Q: The target is the TnpV protein from Clostridia.

Target sequence: MLEEMTYKEVDGLLYPQIEMPDETEDLTKLGKYGRMAMNYLKENEPARYKTLMRFGKMYEKMSAVEEEANQLYDQLEMQYLAKHKPQNPSSTMEMWKIREQAKMQAEEVVLNQIVMRFH

Starting minibinder: SLEEAVERLLAVLEAEAKRGSERARRFFKVMRRRLREELDDPGYTPADVIASVELYVSGFAQVRANS

Structure prediction before any mutation:
């Protein structure tokens, strides 16, 4: 967190160095989990939210959260599907239920462990 | 009002940006957008806006000095 802000000494005074987000700070490019994490900060950690916005670090931070969330989601979904095979592989309804259960379980874990927290 | 004060400051800095480098103009464009967004967001207090003004004015001065 604080290590993302640096200071420069000029004539014995410290000034914060900022990297203004020129054309690259495009929050519309965040996916579902990145946007959810950003909204979580805005509602629950407003000082952190304002700091990330002020220093132009919001996209960098939230995209890292999104990448981590998607990686865990995919891993959990795949692990669930590997462990929960249908009794009747021809049953469209059984396959649909297994796939939906895999997604629900993966998302619940990802939201609790990665997305809905301080960043 | 704080909004009027910020807009007067932005007008002064815009004139300086126009006489500056492309980097100075891009910096000004971004700082103007951010300050206007903060002024329009009820979650930002006047103190939050002023803190951003101080940071961005300092950064703009550094960009101009280095260009």
């Amino acid at each position: 967190m604080l290590e993302e802000m640096t200071y420069k000494e000029v004539d014995g005074l410290l000034y914060p160095q900022i990297e203004m987000p020129d054309e690259t700070e495009d929050l519309t490019k965040l996916g579902k989990y990145g946007r959810m994490a950003m909204n979580y900060l805005k509602e629950n950690e407003p000082a952190r939210y304002k700091t990330l916005m002020r220093f132009g670090k919001m996209y960098e931070k939230m995209s890292a959260v999104e990448e981590e969330a998607n990686q865990l989601y995919d891993q959990l979904e795949m692990q669930y599907l590997a462990k929960h095979k249908p009794q009747n592989p021809s049953s469209t309804m059984e396959m649909w239920k297994i796939r939906e259960q895999a997604k629900m379980q993966a998302e619940e874990v990802v939201l609790n462990q990665i997305v809905m927290r301080f960043h | 009002s704080l909004e009027e004060a910020v807009e007067r400051l932005l007008a002064v800095l815009e004139a300086e940006a126009k006489r500056g480098s492309e980097r100075a103009r891009r910096f000004f464009k971004v700082m103007r957008r951010r300050l206007r967004e903060e002024l329009d967001d009820p979650g930002y207090t006047p103190a939050d806006v002023i803190a951003s003004v101080e940071l961005y004015v300092s950064g703009f001065a550094q960009v101009r000095a280095n260009s």

A: All structures and binding outcomes here are computed predictions, not laboratory measurements.

Q: What does tyrosine in place of the binder's Leu55 do?

A: Leu55, on helix 3, rests against the target's Arg54 and Phe55. Predicted binding is reduced, so leucine stays. The design has no reliable placement on the target, perhaps because a bulky ring fits this spot poorly.

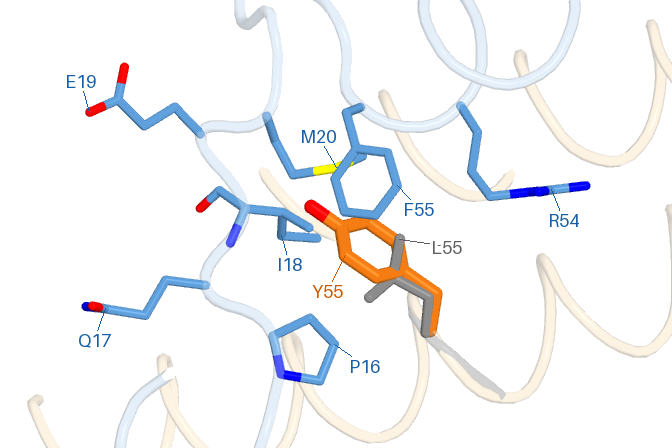
Tyrosine (orange) in place of Leu55 (gray), overlaid on the earlier pose, with target residues including Ile18, Arg54 and Phe55 in blue. Here and below, any dashes link polar atoms that lie close in one sampled model; the text follows the consensus of the predictions, so the two can differ.

Q: What about arginine in place of Lys29 and valine in place of Gly43?

A: Lys29, on helix 2, has no consistent target contact, while loop residue Gly43 hydrogen-bonds through its backbone to target Lys50. The modelled interface improves, and both edits carry forward. Valine keeps that bond and nestles against target Lys42 and Lys50, while Arg29 finds no steady partner. The added packing may help, but neither edit is tested alone.

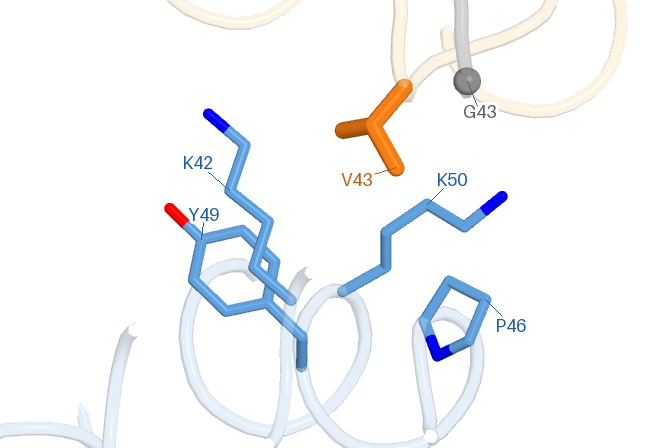
Valine in place of Gly43, with target Lys42, Pro46, Tyr49 and Lys50.

Q: And glutamine in place of Asp48, with aspartate in place of Ala51?

A: Both sit on helix 3. Asp48 forms a salt bridge with target Lys50 and a backbone hydrogen bond to target Arg54, which Ala51 only grazes. This is expected to be a far weaker binder than the best design so far, with no dependable pose. Losing the charge pair or crowding Arg54 could be responsible.

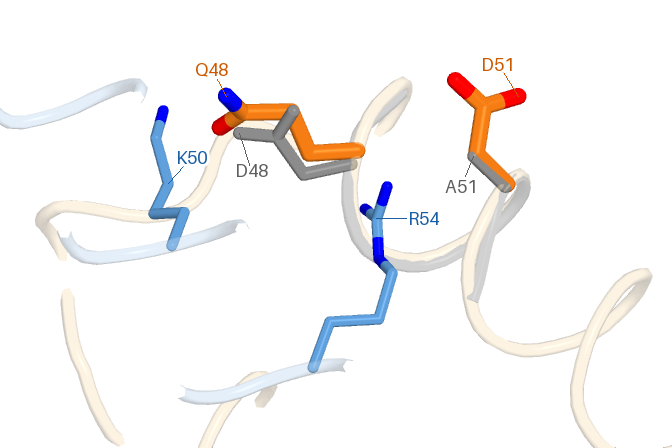
Glutamine in place of Asp48 and aspartate in place of Ala51, overlaid beside target Lys50 and Arg54.

Q: How about glutamate in place of Arg33 and asparagine in place of Asp48?

A: Arg33, on helix 2, pairs with target Asp22 and hydrogen-bonds to target Thr24; Asp48 pairs with target Lys50. The edits are predicted to diminish binding sharply, leaving the pose uncertain. Neither new residue can supply the old salt bridge, a plausible cause.

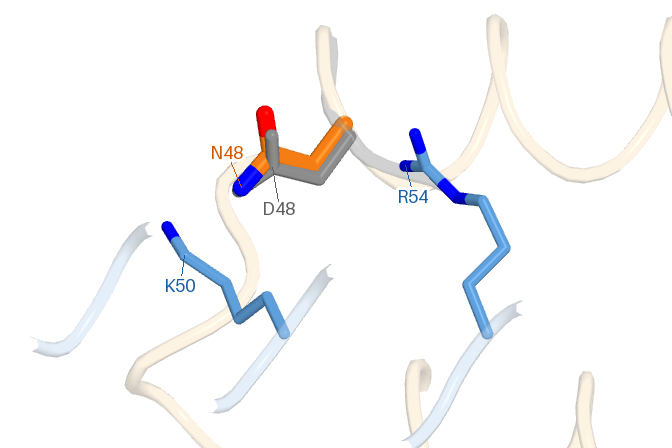
Asparagine in place of Asp48, overlaid beside target Lys50 and Arg54.

Q: What happens with methionine in place of Arg34?

A: Arg34, on helix 2, lies against target Met53 and hydrogen-bonds to its backbone. Predicted binding is greatly reduced, and no clear pose emerges. Methionine offers a long side chain but cannot donate that hydrogen bond, which probably matters.

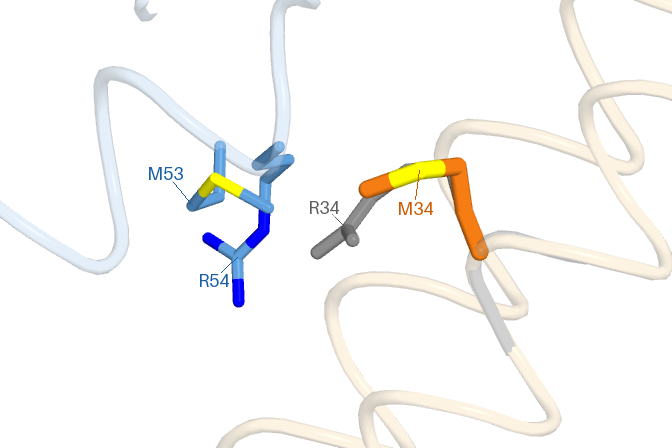
Methionine in place of Arg34, overlaid beside target Met53 and Arg54.

Q: And serine in place of Arg33?

A: Arg33 engages target Asp22 and Thr24. Predicted binding is essentially unchanged, and arginine stays. Serine only brushes Thr24, but the binder's Arg26 takes up a salt bridge with Asp22, which may compensate.

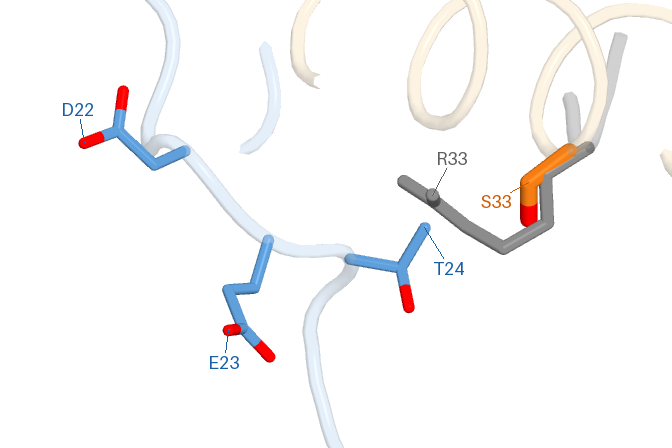
Serine in place of Arg33, with target Asp22, Glu23 and Thr24.

Q: What of asparagine in place of Arg33 with leucine in place of Arg34?

A: These arginines contact target Asp22, Thr24 and Met53. The modelled interface deteriorates badly, and the new contacts cannot be trusted. Since position 33 tolerates serine, losing Arg34's hydrogen bonding is the likelier cause, though asparagine may contribute.

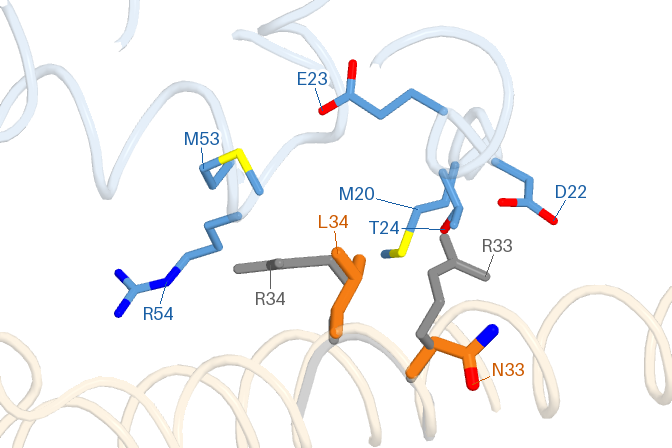
Asparagine in place of Arg33 and leucine in place of Arg34, overlaid beside target Asp22, Thr24 and Met53.

Q: How do tyrosine in place of Val30 and histidine in place of Tyr44 fare?

A: Val30, on helix 2, touches target Met20 and Asp22, and loop residue Tyr44 leans on target Lys50. The pair is expected to reduce affinity greatly, with no settled pose. Tyrosine may be too large for valine's space, or histidine may cover the lysine less well.

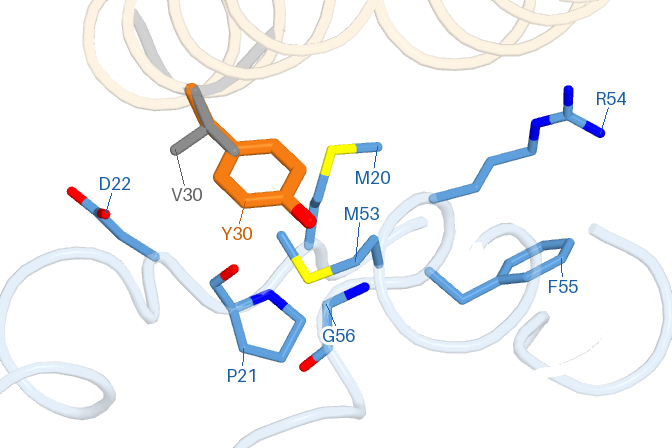
Tyrosine in place of Val30, overlaid beside target Met20, Pro21 and Asp22.

Q: And glycine in place of Asn66?

A: Asn66, at the end of helix 3, has no lasting target contact. Predicted binding stays about the same, and the edit is not kept. Glycine has no partner either, which likely explains the indifference.

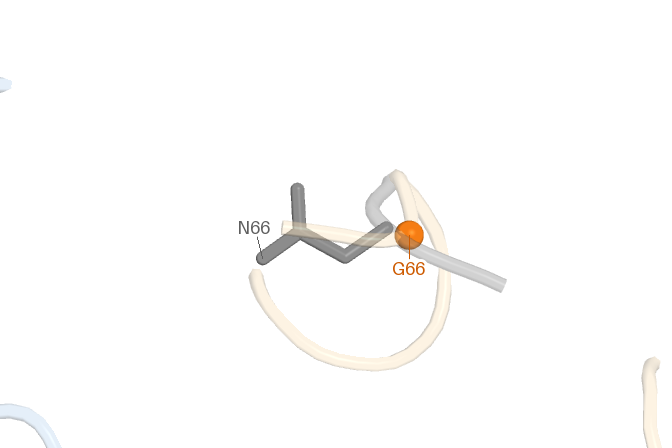
Glycine in place of Asn66, with the old binder overlaid on the new pose.

Q: What does aspartate in place of Glu38 do?

A: Glu38, on helix 2, only skims target Arg54. The design is expected to be a much weaker binder and has no reliable pose. The side chain keeps its charge and is just one carbon shorter; the contacts do not explain so large an effect.

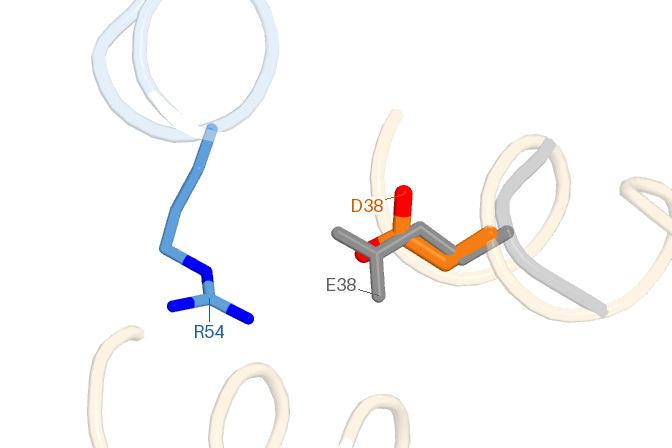
Aspartate in place of Glu38, overlaid beside target Arg54.

Q: What about leucine in place of Asp41 and glutamine in place of Ser52?

A: Loop residue Asp41 forms a salt bridge with target Lys42, and Ser52, on helix 3, hydrogen-bonds to target Arg54. Predicted binding is steeply reduced, and the placement becomes uncertain. Leucine cannot pair with a charge and glutamine needs more room than serine, so either could contribute.

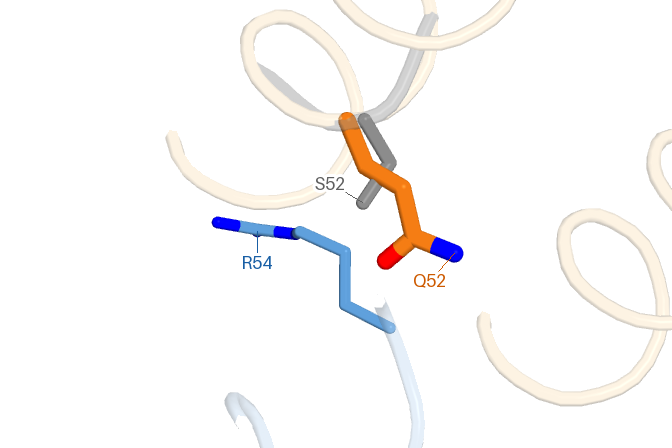
Glutamine in place of Ser52, overlaid beside target Arg54.

Q: And aspartate in place of Ser52?

A: This replaces the serine that hydrogen-bonds to target Arg54. It is predicted to diminish binding severely, leaving no dependable pose. Although aspartate could attract arginine, size and geometry seem to matter more than charge here.

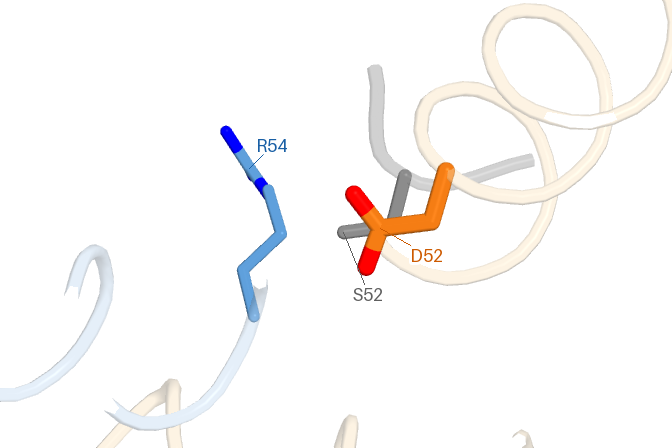
Aspartate in place of Ser52, overlaid beside target Arg54.

Q: How does methionine in place of Glu37 fare?

A: Glu37, on helix 2, makes only glancing contact with target Thr24 and Met53. The edit is predicted to boost binding and is kept. Methionine settles against Met53, while the binder's Arg34 leaves that residue to lie on target Met20 and hydrogen-bond to the backbones of target Pro21 and Arg54. Both the nonpolar pairing and the rearrangement plausibly help.

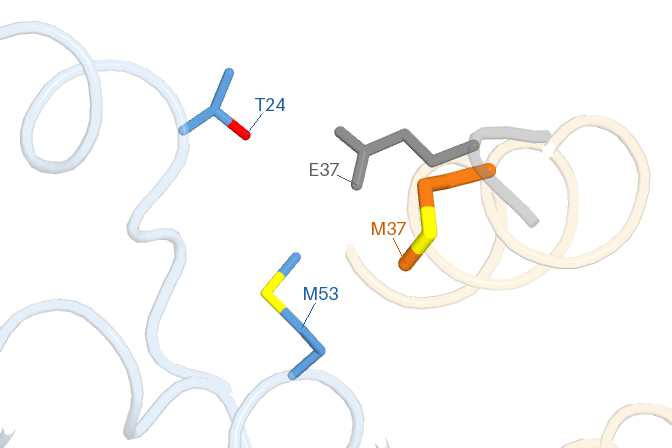
Methionine in place of Glu37, with target Thr24 and Met53.

Q: What about tryptophan in place of both Phe27 and Leu55?

A: Phe27, on helix 2, touches target Ile18 and Met20; Leu55 now touches target Met5, Ile18, Arg54 and Phe55. The modelled interface deteriorates. Trp27 additionally reaches target Glu19 and Pro21, but Trp55 loses Met5. Amid other shifts, the binder's Val30 trades target Met20 and Asp22 for Pro21, and its Arg33 loses the salt bridge to Asp22. The larger rings may displace helix 2 along the target.

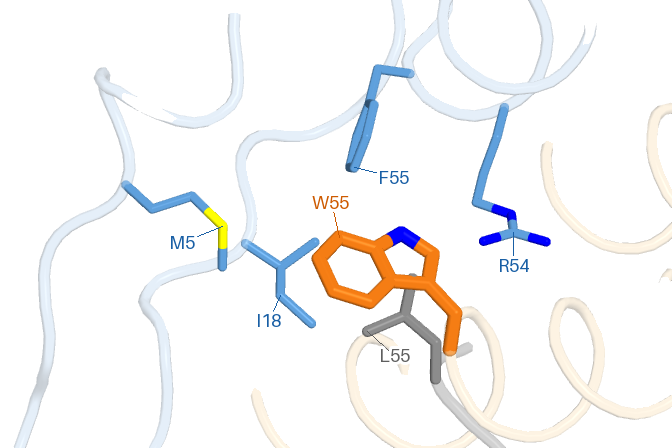
Tryptophan in place of Leu55, with target Met5, Ile18, Arg54 and Phe55.

Q: And leucine in place of Glu16?

A: Glu16, on helix 1, has no regular contact with the target. The edit is expected to enhance affinity and carries forward. Leucine has none either, so the contacts offer no explanation; it might steady the binder's own fold.

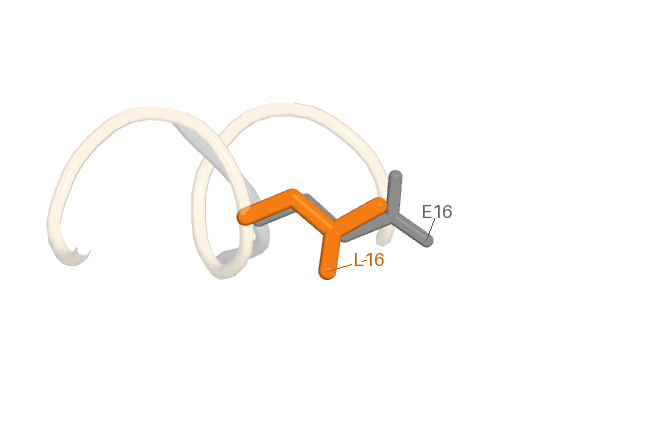
Leucine in place of Glu16, with no target residue close enough to draw.

Q: What does glutamine in place of Ser52 do by itself?

A: In the best design so far, Ser52 still hydrogen-bonds to target Arg54. Predicted binding is greatly reduced. Glutamine keeps the bond and adds packing there, but the binder's Val30 loses target Asp22, its Arg34 loses target Met20, and its Val43 loses the backbone bond to target Lys50. The longer side chain probably wedges the surfaces apart.

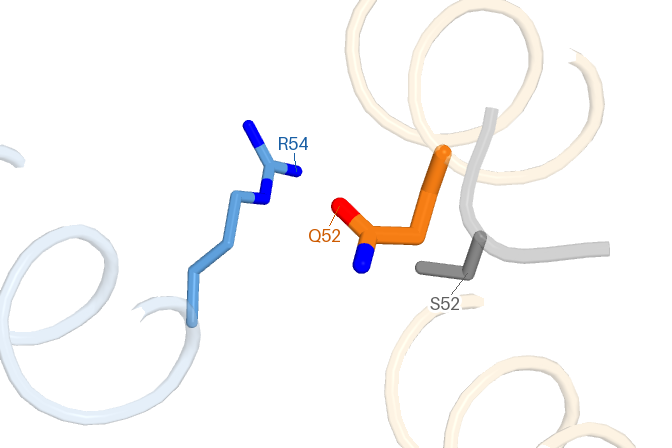
Glutamine in place of Ser52, with target Arg54.

Q: Which design is best overall?

A: It has leucine in place of Glu16, arginine in place of Lys29, methionine in place of Glu37 and valine in place of Gly43. It is expected to be a far stronger binder than the start, with a confidently modelled interface.

Its sequence: SLEEAVERLLAVLEALAKRGSERARRFFRVMRRRLRMELDDPVYTPADVIASVELYVSGFAQVRANS

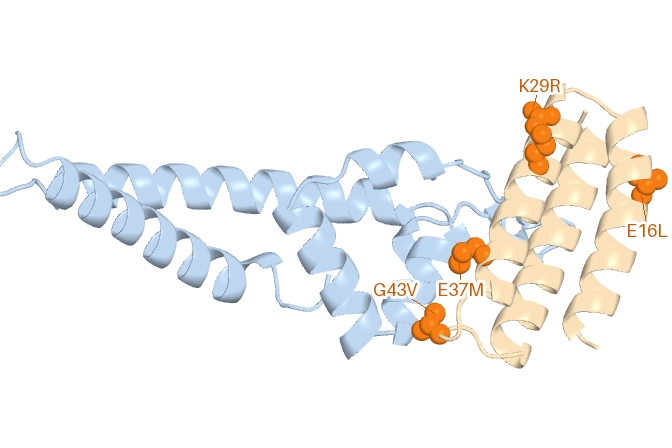
The final complex, with the target pale blue, the binder pale orange and the changed side chains as orange spheres.

Q: What does this target want from a binder?

A: The predictions favor surrounding target Arg54 with a small Ser52, an aliphatic Leu55 and an aromatic Tyr56. Target Lys42 and Lys50 suit the acidic Asp41 and Asp48, with packing from Val43 and Tyr44. On helix 2, nonpolar Phe27 and Val30 cover target Met20, Met37 meets target Met53, and Arg34 donates hydrogen bonds to the target's backbone. Binder position 33 tolerates serine, and leucine is favored at position 16, off the interface.

The predictions disfavor enlarging the binder's Ser52, making Arg34 nonpolar, shortening Glu38 or putting a large ring at position 55. Neutralizing Asp41 or Asp48 and enlarging Phe27 or Val30 also look risky, though that evidence comes only from paired edits.